The starting design was a 126-residue nanobody modelled against a bacterial plasmid pRiA4b Orf3-like domain-containing protein. Its CDR3 lay across acidic loops and neighbouring helices of the target, with CDR1 and CDR2 alongside. Numbering ran sequentially along each chain and followed no antibody scheme.

Target sequence: MKSYIIRIELEHSDPLVWRKVVMPAGATFNMLHDIVQQVSNFQSGYPSEGYHLFEFDLTEDGIRVTNDEEAYQEHQHFKKNKKMFAERLKNMEPKHKKYEEAYQERLSLVVRKPSSIKMDEFLEKHRELVYNYDFGDGWQFRIKLETIVDDYYFGFPTLLDGAETAPPEDVGGIPGFYEFLRIYRDKKHAEHKEIKDWADSQYFIEYDPDATNSQLKSRMYKKTEWDKIHHENYKVIEDKYRKN

Starting nanobody: QVQLQESGGGLVQAGGSLRLSCAASGSTSRINYMGWYRQAPGKEREFVAGISSFGSTNYADSVKGRFTISRDNAKNTVYLQMNSLKPEDTAVYYCAVGLNLMAYLRRGSPDAVDYWGQGTQVTVSS

In silico complex, binder last:
Amino acid sequence: MKSYIIRIELEHSDPLVWRKVVMPAGATFNMLHDIVQQVSNFQSGYPSEGYHLFEFDLTEDGIRVTNDEEAYQEHQHFKKNKKMFAERLKNMEPKHKKYEEAYQERLSLVVRKPSSIKMDEFLEKHRELVYNYDFGDGWQFRIKLETIVDDYYFGFPTLLDGAETAPPEDVGGIPGFYEFLRIYRDKKHAEHKEIKDWADSQYFIEYDPDATNSQLKSRMYKKTEWDKIHHENYKVIEDKYRKN
Amino acid sequence: QVQLQESGGGLVQAGGSLRLSCAASGSTSRINYMGWYRQAPGKEREFVAGISSFGSTNYADSVKGRFTISRDNAKNTVYLQMNSLKPEDTAVYYCAVGLNLMAYLRRGSPDAVDYWGQGTQVTVSS
Repeated sequence: MKSYIIRIELEHSDPLVWRKVVMPAGATFNMLHDIVQQVSNFQSGYPSEGYHLFEFDLTEDGIRVTNDEEAYQEHQHFKKNKKMFAERLKNMEPKHKKYEEAYQERLSLVVRKPSSIKMDEFLEKHRELVYNYDFGDGWQFRIKLETIVDDYYFGFPTLLDGAETAPPEDVGGIPGFYEFLRIYRDKKHAEHKEIKDWADSQYFIEYDPDATNSQLKSRMYKKTEWDKIHHENYKVIEDKYRKN
Repeated sequence: QVQLQESGGGLVQAGGSLRLSCAASGSTSRINYMGWYRQAPGKEREFVAGISSFGSTNYADSVKGRFTISRDNAKNTVYLQMNSLKPEDTAVYYCAVGLNLMAYLRRGSPDAVDYWGQGTQVTVSS
């Protein structure tokens, strides 16, 4: 069935933190968000409650896809009060107009809930999506469409390849992550035990593709013909994407 | 946005005890570190005690064995029990919040703190 091979890259990481995933077509942006969480060490994916806000930047389409309820309310307020906002900009001192224009441009973007909108047309149109997670720590991921395939038969995503350990929750962005790793990996460091205990409390693990695939297998979002067959029908199709 | 409200300061004689409280309100789900700092007249603000979100505690050498920090996670409140107080402990005591691991690791520097309370005066008379 129609499926995407995507490459998920953590911006500003060096060495590059990346994951290559095959996923069935028909996912919502909420499902894409969950995949990014499951291939990382973050804790805002299923079944956990979201600890942090996220967004997909579809500015070229006039859209923000976000779990930020306040952003939704602000857009609705802007939409209902366009005359007031236009008058505010008209009466603003010239030196402040640029900032007010940018602010109103952002408010004019349609805010969509991640579960209400499918990613397919936007991923295919743009070939790349930008995912921002935790506006305090400022994580940014690029999600690149590598290939569209039709010979993937499962209703859940599969990790195909990847590199480097992903950051844990609340580590302090890219600089904090590399300081954390330096201490975490140095058993002789005076702070090592304290950092190890902190990491364990966050369920942090070094990159483990088998553990990642075990998590992703539980994330079925597409019903397939294979889901209806109670017998193991693996002899009917070749599963070239999964090692078992 | 996090707001911090300290209480429990005051005047006490040397050898006495005080208990400071700091309640956090606002966007408290992101608090990963709470601590106490102090500033005596003409001196820089210095670290006193801190507690991480997972319960690890740390103390300045000058207060070890005399001060105890504790936290009530349900109330987002941190406490500093100060025993065997000395005149040298006289200062304005500030509650502090850090939002990530780096604030905790760099707790010895006031520059690493994300939010400050307004402070409470502790005066220890001889």

In CDR3, Leu101 rested against the target's Val171, Phe180, Ile195 and Trp198, while its backbone hydrogen-bonded to that of Asp170. In CDR1, Arg30 formed a salt bridge with the target's Asp134, and in CDR2, Phe54 lay against Trp198. Nothing was measured in the laboratory: every structure and every effect came from computational prediction. Each mutant was built on and compared with the reference, the best design up to that point.

With p.Asn100Gly+p.Arg107Leu, both in CDR3, predicted affinity decreased sharply. Asn100 had rested on the target's loop residue Gly172, and Arg107 had only grazed Glu194, yet the mutant could not be placed reliably. Added loop flexibility or lost positive charge near an acidic surface might have been responsible, but the two were not separated.

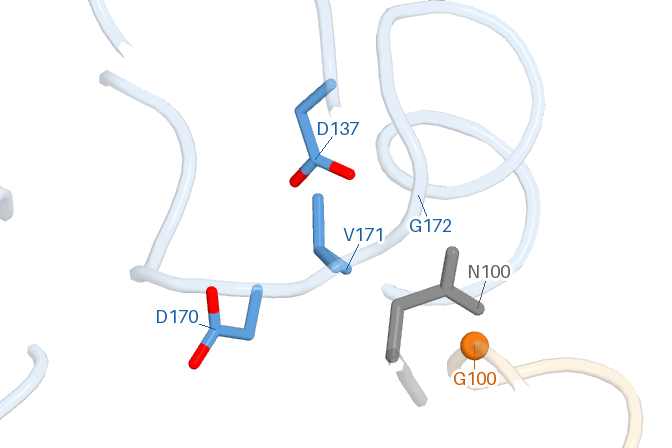
The p.Asn100Gly substitution near target Asp137, Asp170, Val171 and Gly172, with the old side chain in gray, the new in orange and target residues in blue. The close-ups each come from a single predicted structure, whose polar contacts are dashed; only those that persist from model to model count as bonds in the text.

The CDR1 substitution p.Asn32Gln left predicted affinity essentially unchanged. The longer amide exchanged a hydrogen bond to the target's Asp170 for one to Trp198. Elsewhere, the binder's Arg107 gained a salt bridge with Glu191 and its Met102 lost contact with Glu179. These exchanges apparently balanced, and Asn32 was retained.

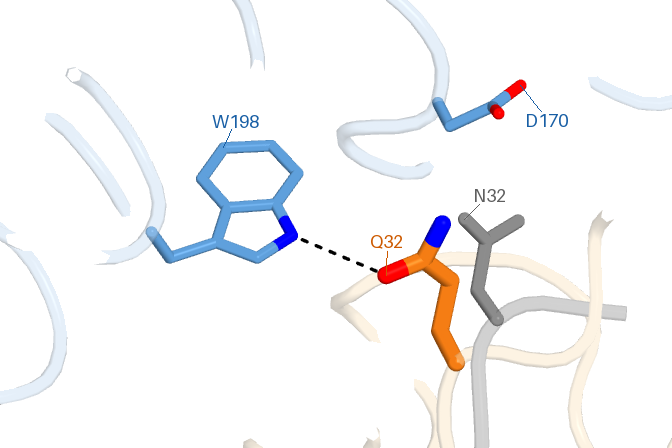
The p.Asn32Gln substitution with target Asp170 and Trp198.

Predicted affinity decreased with p.Leu101Met in CDR3. Leucine had filled the hydrophobic site bounded by the target's Val171, Phe180, Ile195 and Trp198, whereas methionine gave no dependable binding arrangement. Since both are nonpolar, the site probably favoured leucine's compact, branched shape.

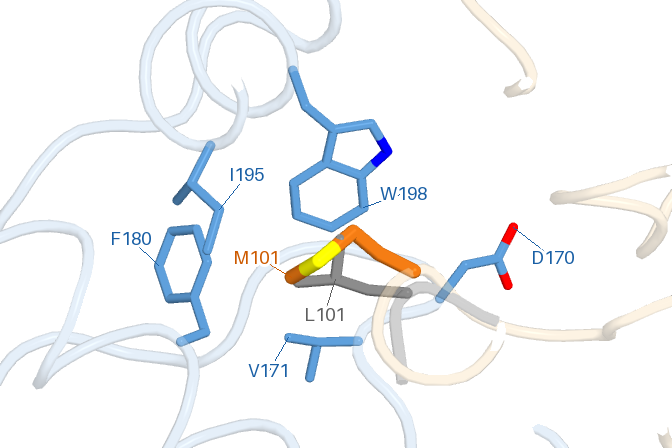
The p.Leu101Met substitution among target Asp170, Val171, Phe180, Ile195 and Trp198.

In CDR2, p.Phe54Thr increased predicted affinity, and this mutant became the reference. Threonine still lay against the target's helical Trp198, so that contact did not require an aromatic ring. New hydrogen bonds joined the binder's Ser52 to Glu194 and its Asn100 to Asp137, and Leu105 came against Glu179. The smaller side chain may have let the loops settle more closely.

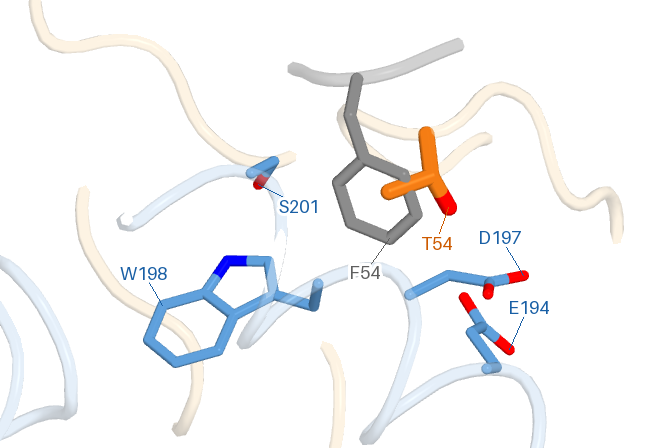
The p.Phe54Thr substitution with target Glu194, Asp197, Trp198 and Ser201.

A large decrease in predicted affinity followed p.Ser52Asn+p.Leu101Trp. Ser52 in CDR2 had hydrogen-bonded to the target's Glu194, and Leu101 had occupied the hydrophobic site, but the mutant had no credible placement. Tryptophan was plausibly too bulky for a site that had also disfavoured methionine, although the asparagine's share was unknown.

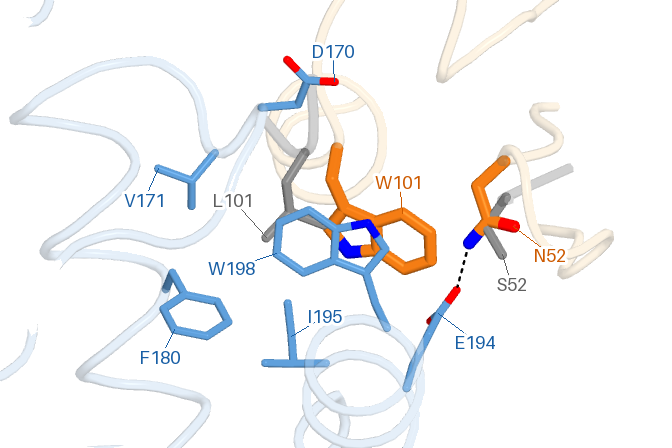
The p.Ser52Asn+p.Leu101Trp substitutions with target Asp170, Val171, Phe180, Glu194, Ile195 and Trp198.

Predicted affinity held about level with p.Arg30Leu in CDR1. In this reference, Arg30 touched the target's loop residue Tyr51 and formed a salt bridge with Asp170. Leucine kept only the Tyr51 contact, while the binder's Tyr104 gained a hydrogen bond and close contact with Glu191. The salt bridge thus seemed dispensable or readily compensated, and the reference stood.

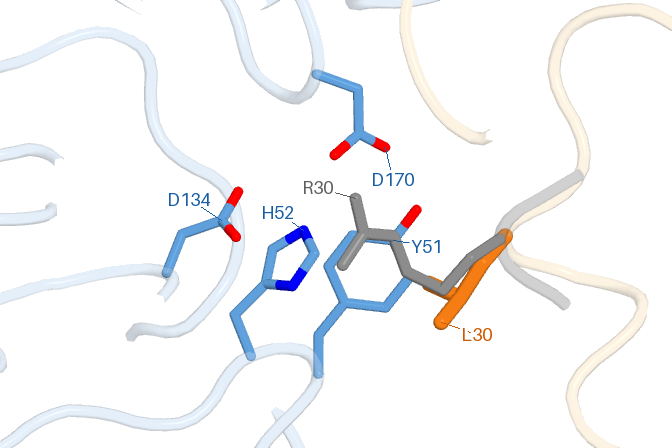
The p.Arg30Leu substitution with target Tyr51, His52, Asp134 and Asp170.

The CDR3 mutant p.Asn100Trp+p.Arg106His showed a steep decrease in predicted affinity. Asn100 had hydrogen-bonded to the target's Asp137 and lain against Asp170 and Gly172, while Arg106 had no persistent partner. The resulting model was too uncertain to assign contacts. A rigid indole probably fitted poorly among these acidic loops, though losing the arginine's charge could also have mattered.

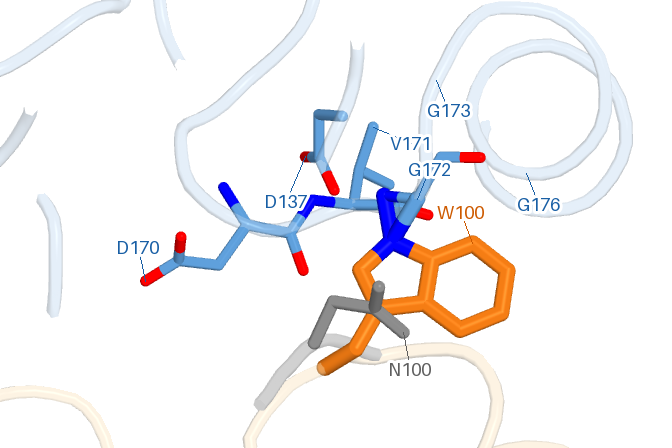
The p.Asn100Trp substitution with target Asp137, Asp170, Val171, Gly172, Gly173 and Gly176.

For p.Leu101Pro, predicted affinity decreased markedly, and no reliable complex emerged. Proline lacks a backbone amide hydrogen and constrains the chain, so it may have disrupted the backbone pairing with the target's Asp170. Its short ring was also unlikely to reach as far as leucine towards Phe180 and Ile195.

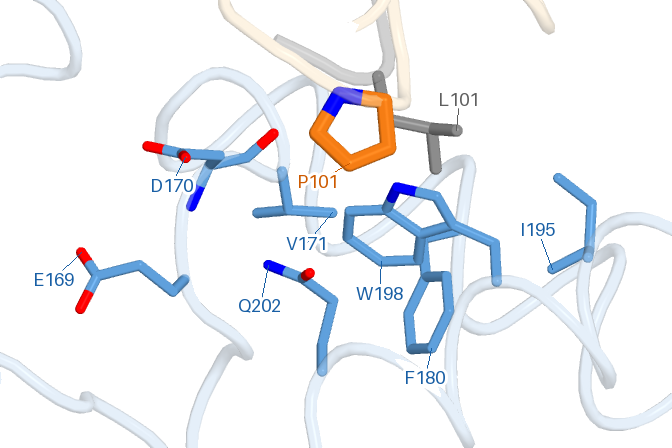
The p.Leu101Pro mutant laid onto the earlier design's pose, with target Asp170, Val171, Phe180, Ile195 and Trp198.

Combining p.Ser52Tyr+p.Arg107His greatly decreased predicted affinity. In the reference, Ser52 hydrogen-bonded to the target's Glu194 and Arg107 formed a salt bridge with Glu191; the mutant's position was unresolved. Tyrosine might have crowded the helix, and histidine, shorter and mostly neutral, would have been a poor partner for glutamate. Neither effect was isolated.

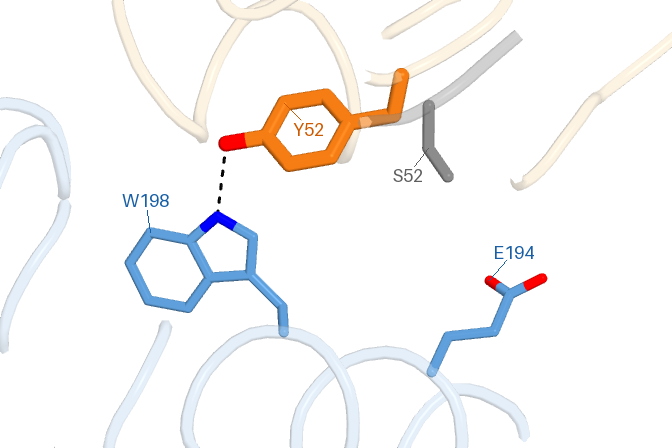
The p.Ser52Tyr substitution with target Glu194 and Trp198.

Predicted affinity decreased substantially with p.Leu105Tyr in CDR3. Leucine had nestled against Glu179 and Ile183 on a target helix, whereas tyrosine left the binding mode uncertain. The surface there probably lacked room for a long, rigid ring with a polar tip.

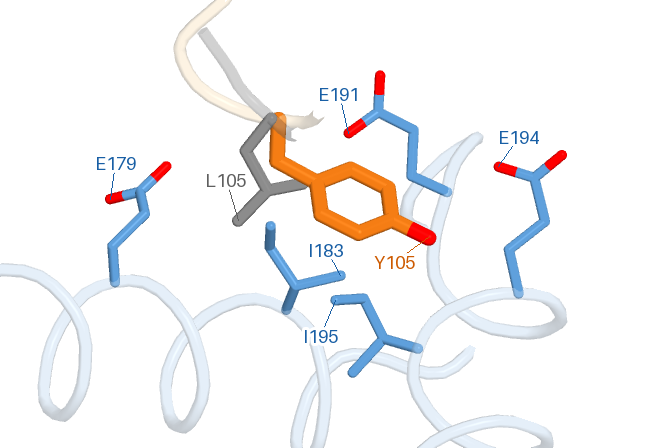
The p.Leu105Tyr substitution with target Glu179, Ile183, Glu191, Glu194 and Ile195.

The CDR3 pair p.Tyr104Lys+p.Arg107Asn caused a large decrease in predicted affinity. Tyr104 had lain against and hydrogen-bonded to the target's Glu194, and Arg107 had paired with Glu191. No trustworthy arrangement replaced these contacts. Offering a lysine to the same acidic region evidently did not make up for the combined loss of ring and arginine.

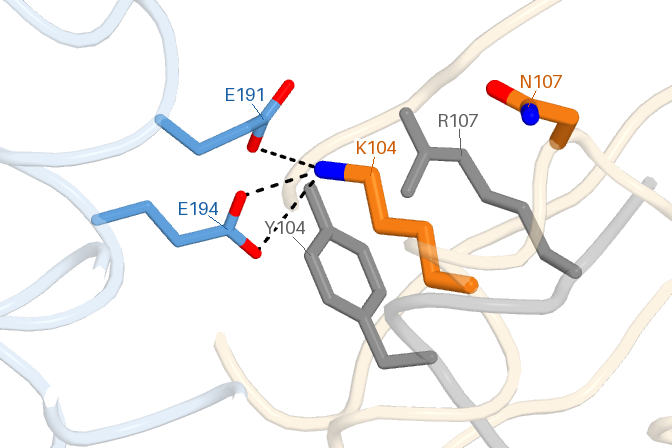
The p.Tyr104Lys+p.Arg107Asn substitutions with target Glu191 and Glu194.

With p.Ser52Ile, predicted affinity increased, and the substitution joined Thr54 in the reference. Serine's hydrogen bond to the target's Glu194 gave way to isoleucine lying against Trp198, while the binder's Leu105 lost contact with Ile183. Covering the indole with a branched hydrocarbon was apparently worth more than a polar bond that competed with water. Losing that bond was therefore an unlikely explanation for the earlier decreases involving position 52.

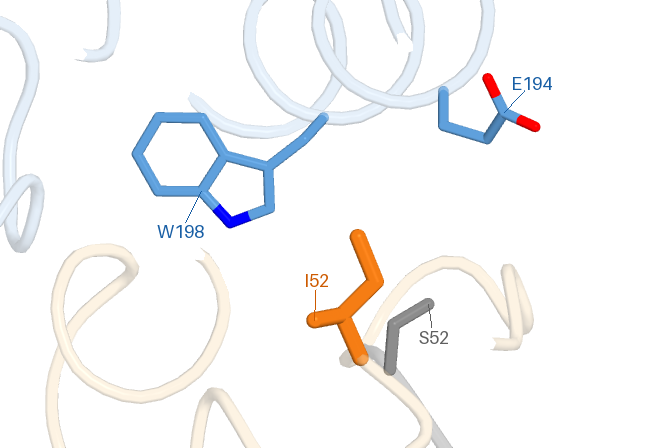
The p.Ser52Ile substitution with target Glu194 and Trp198.

The mutant p.Arg30Lys+p.Asn100Lys increased predicted affinity and was carried forward as the reference. Arg30 had by then only brushed the target's Tyr51 and His52, whereas Lys30 hydrogen-bonded to Gln202. Lys100 replaced asparagine's hydrogen bond to Asp137 with salt bridges to Asp134, Asp137 and Asp170, still lying against Gly172. The binder's Tyr104 also gained a hydrogen bond to Glu191. A flexible cation was a natural match for the clustered aspartates, but neither lysine was tested alone, so the gain belonged to the pair.

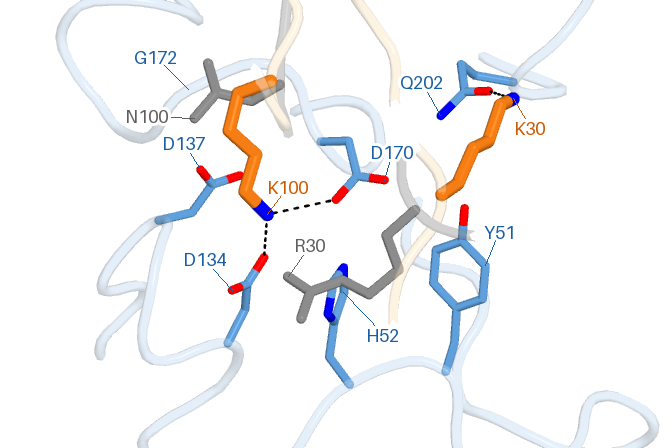
The p.Arg30Lys+p.Asn100Lys substitutions with target Tyr51, His52, Asp134, Asp137, Asp170, Gly172 and Gln202.

Predicted affinity decreased heavily with p.Arg107Gln. Arginine had formed a salt bridge with the target's loop residue Glu191, while the shorter, neutral glutamine found no lasting partner. This single substitution suggested that charge and reach mattered here, consistent with the decreases in the double mutants carrying leucine, histidine or asparagine at this position.

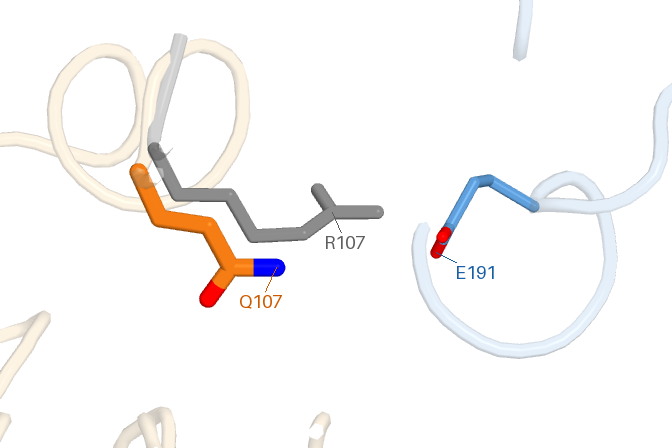
The p.Arg107Gln substitution with target Glu191.

In CDR1, p.Asn32Phe produced a pronounced decrease in predicted affinity. Asparagine had hydrogen-bonded to the target's Asp170 and Trp198. Phenylalanine still touched Trp198 but formed neither bond. The binder's Ile52 and Thr54 also lost contact with Trp198, and Lys30 lost its bond to Gln202, suggesting that the ring displaced its neighbours. Glutamine, tolerated earlier, had preserved a polar amide.

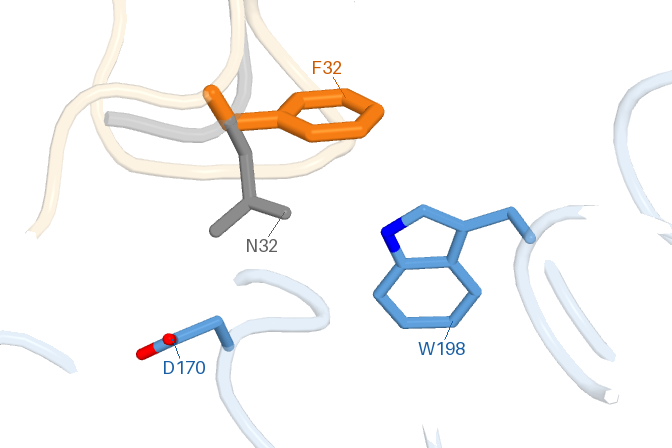
The p.Asn32Phe substitution with target Asp170 and Trp198.

The best design overall carried p.Arg30Lys+p.Ser52Ile+p.Phe54Thr+p.Asn100Lys. Its interface was modelled with confidence, and its predicted affinity was far higher than that of the starting nanobody.

Final nanobody: QVQLQESGGGLVQAGGSLRLSCAASGSTSKINYMGWYRQAPGKEREFVAGIISTGSTNYADSVKGRFTISRDNAKNTVYLQMNSLKPEDTAVYYCAVGLKLMAYLRRGSPDAVDYWGQGTQVTVSS

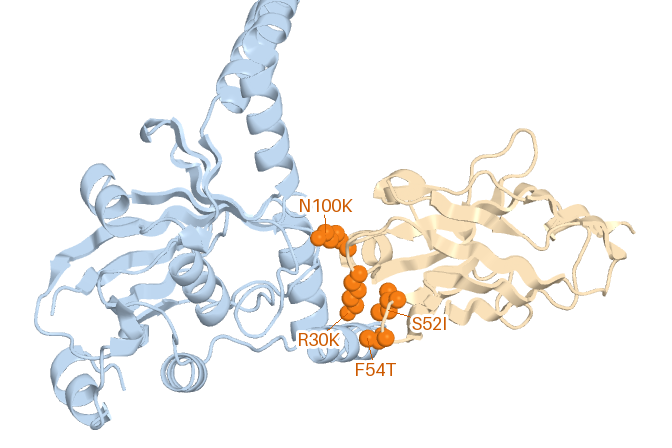
The whole final complex, with the target in pale blue, the binder in pale orange and side chains differing from the start as orange spheres.

Taken together, the predictions favoured a binder that fitted a hydrophobic site closely and met the surrounding acids with positive charge. Leucine was preferred at binder position 101, among the target's Val171, Phe180, Ile195 and Trp198, with its backbone bonded to Asp170. Leu105 covered the adjoining helical surface, while the compact, branched Ile52 and Thr54 lay against Trp198. Around this core, the models favoured Arg107 opposite Glu191, a polar amide at position 32, and Lys100 among the aspartates, the last supported only together with Lys30. Position 30 otherwise appeared tolerant. The predictions argued against methionine or proline at 101, aromatic rings at 32 and 105, and loss of the charge at 107. Large rings at 52, 100 and 101 also looked unpromising, although they were tried only alongside other substitutions.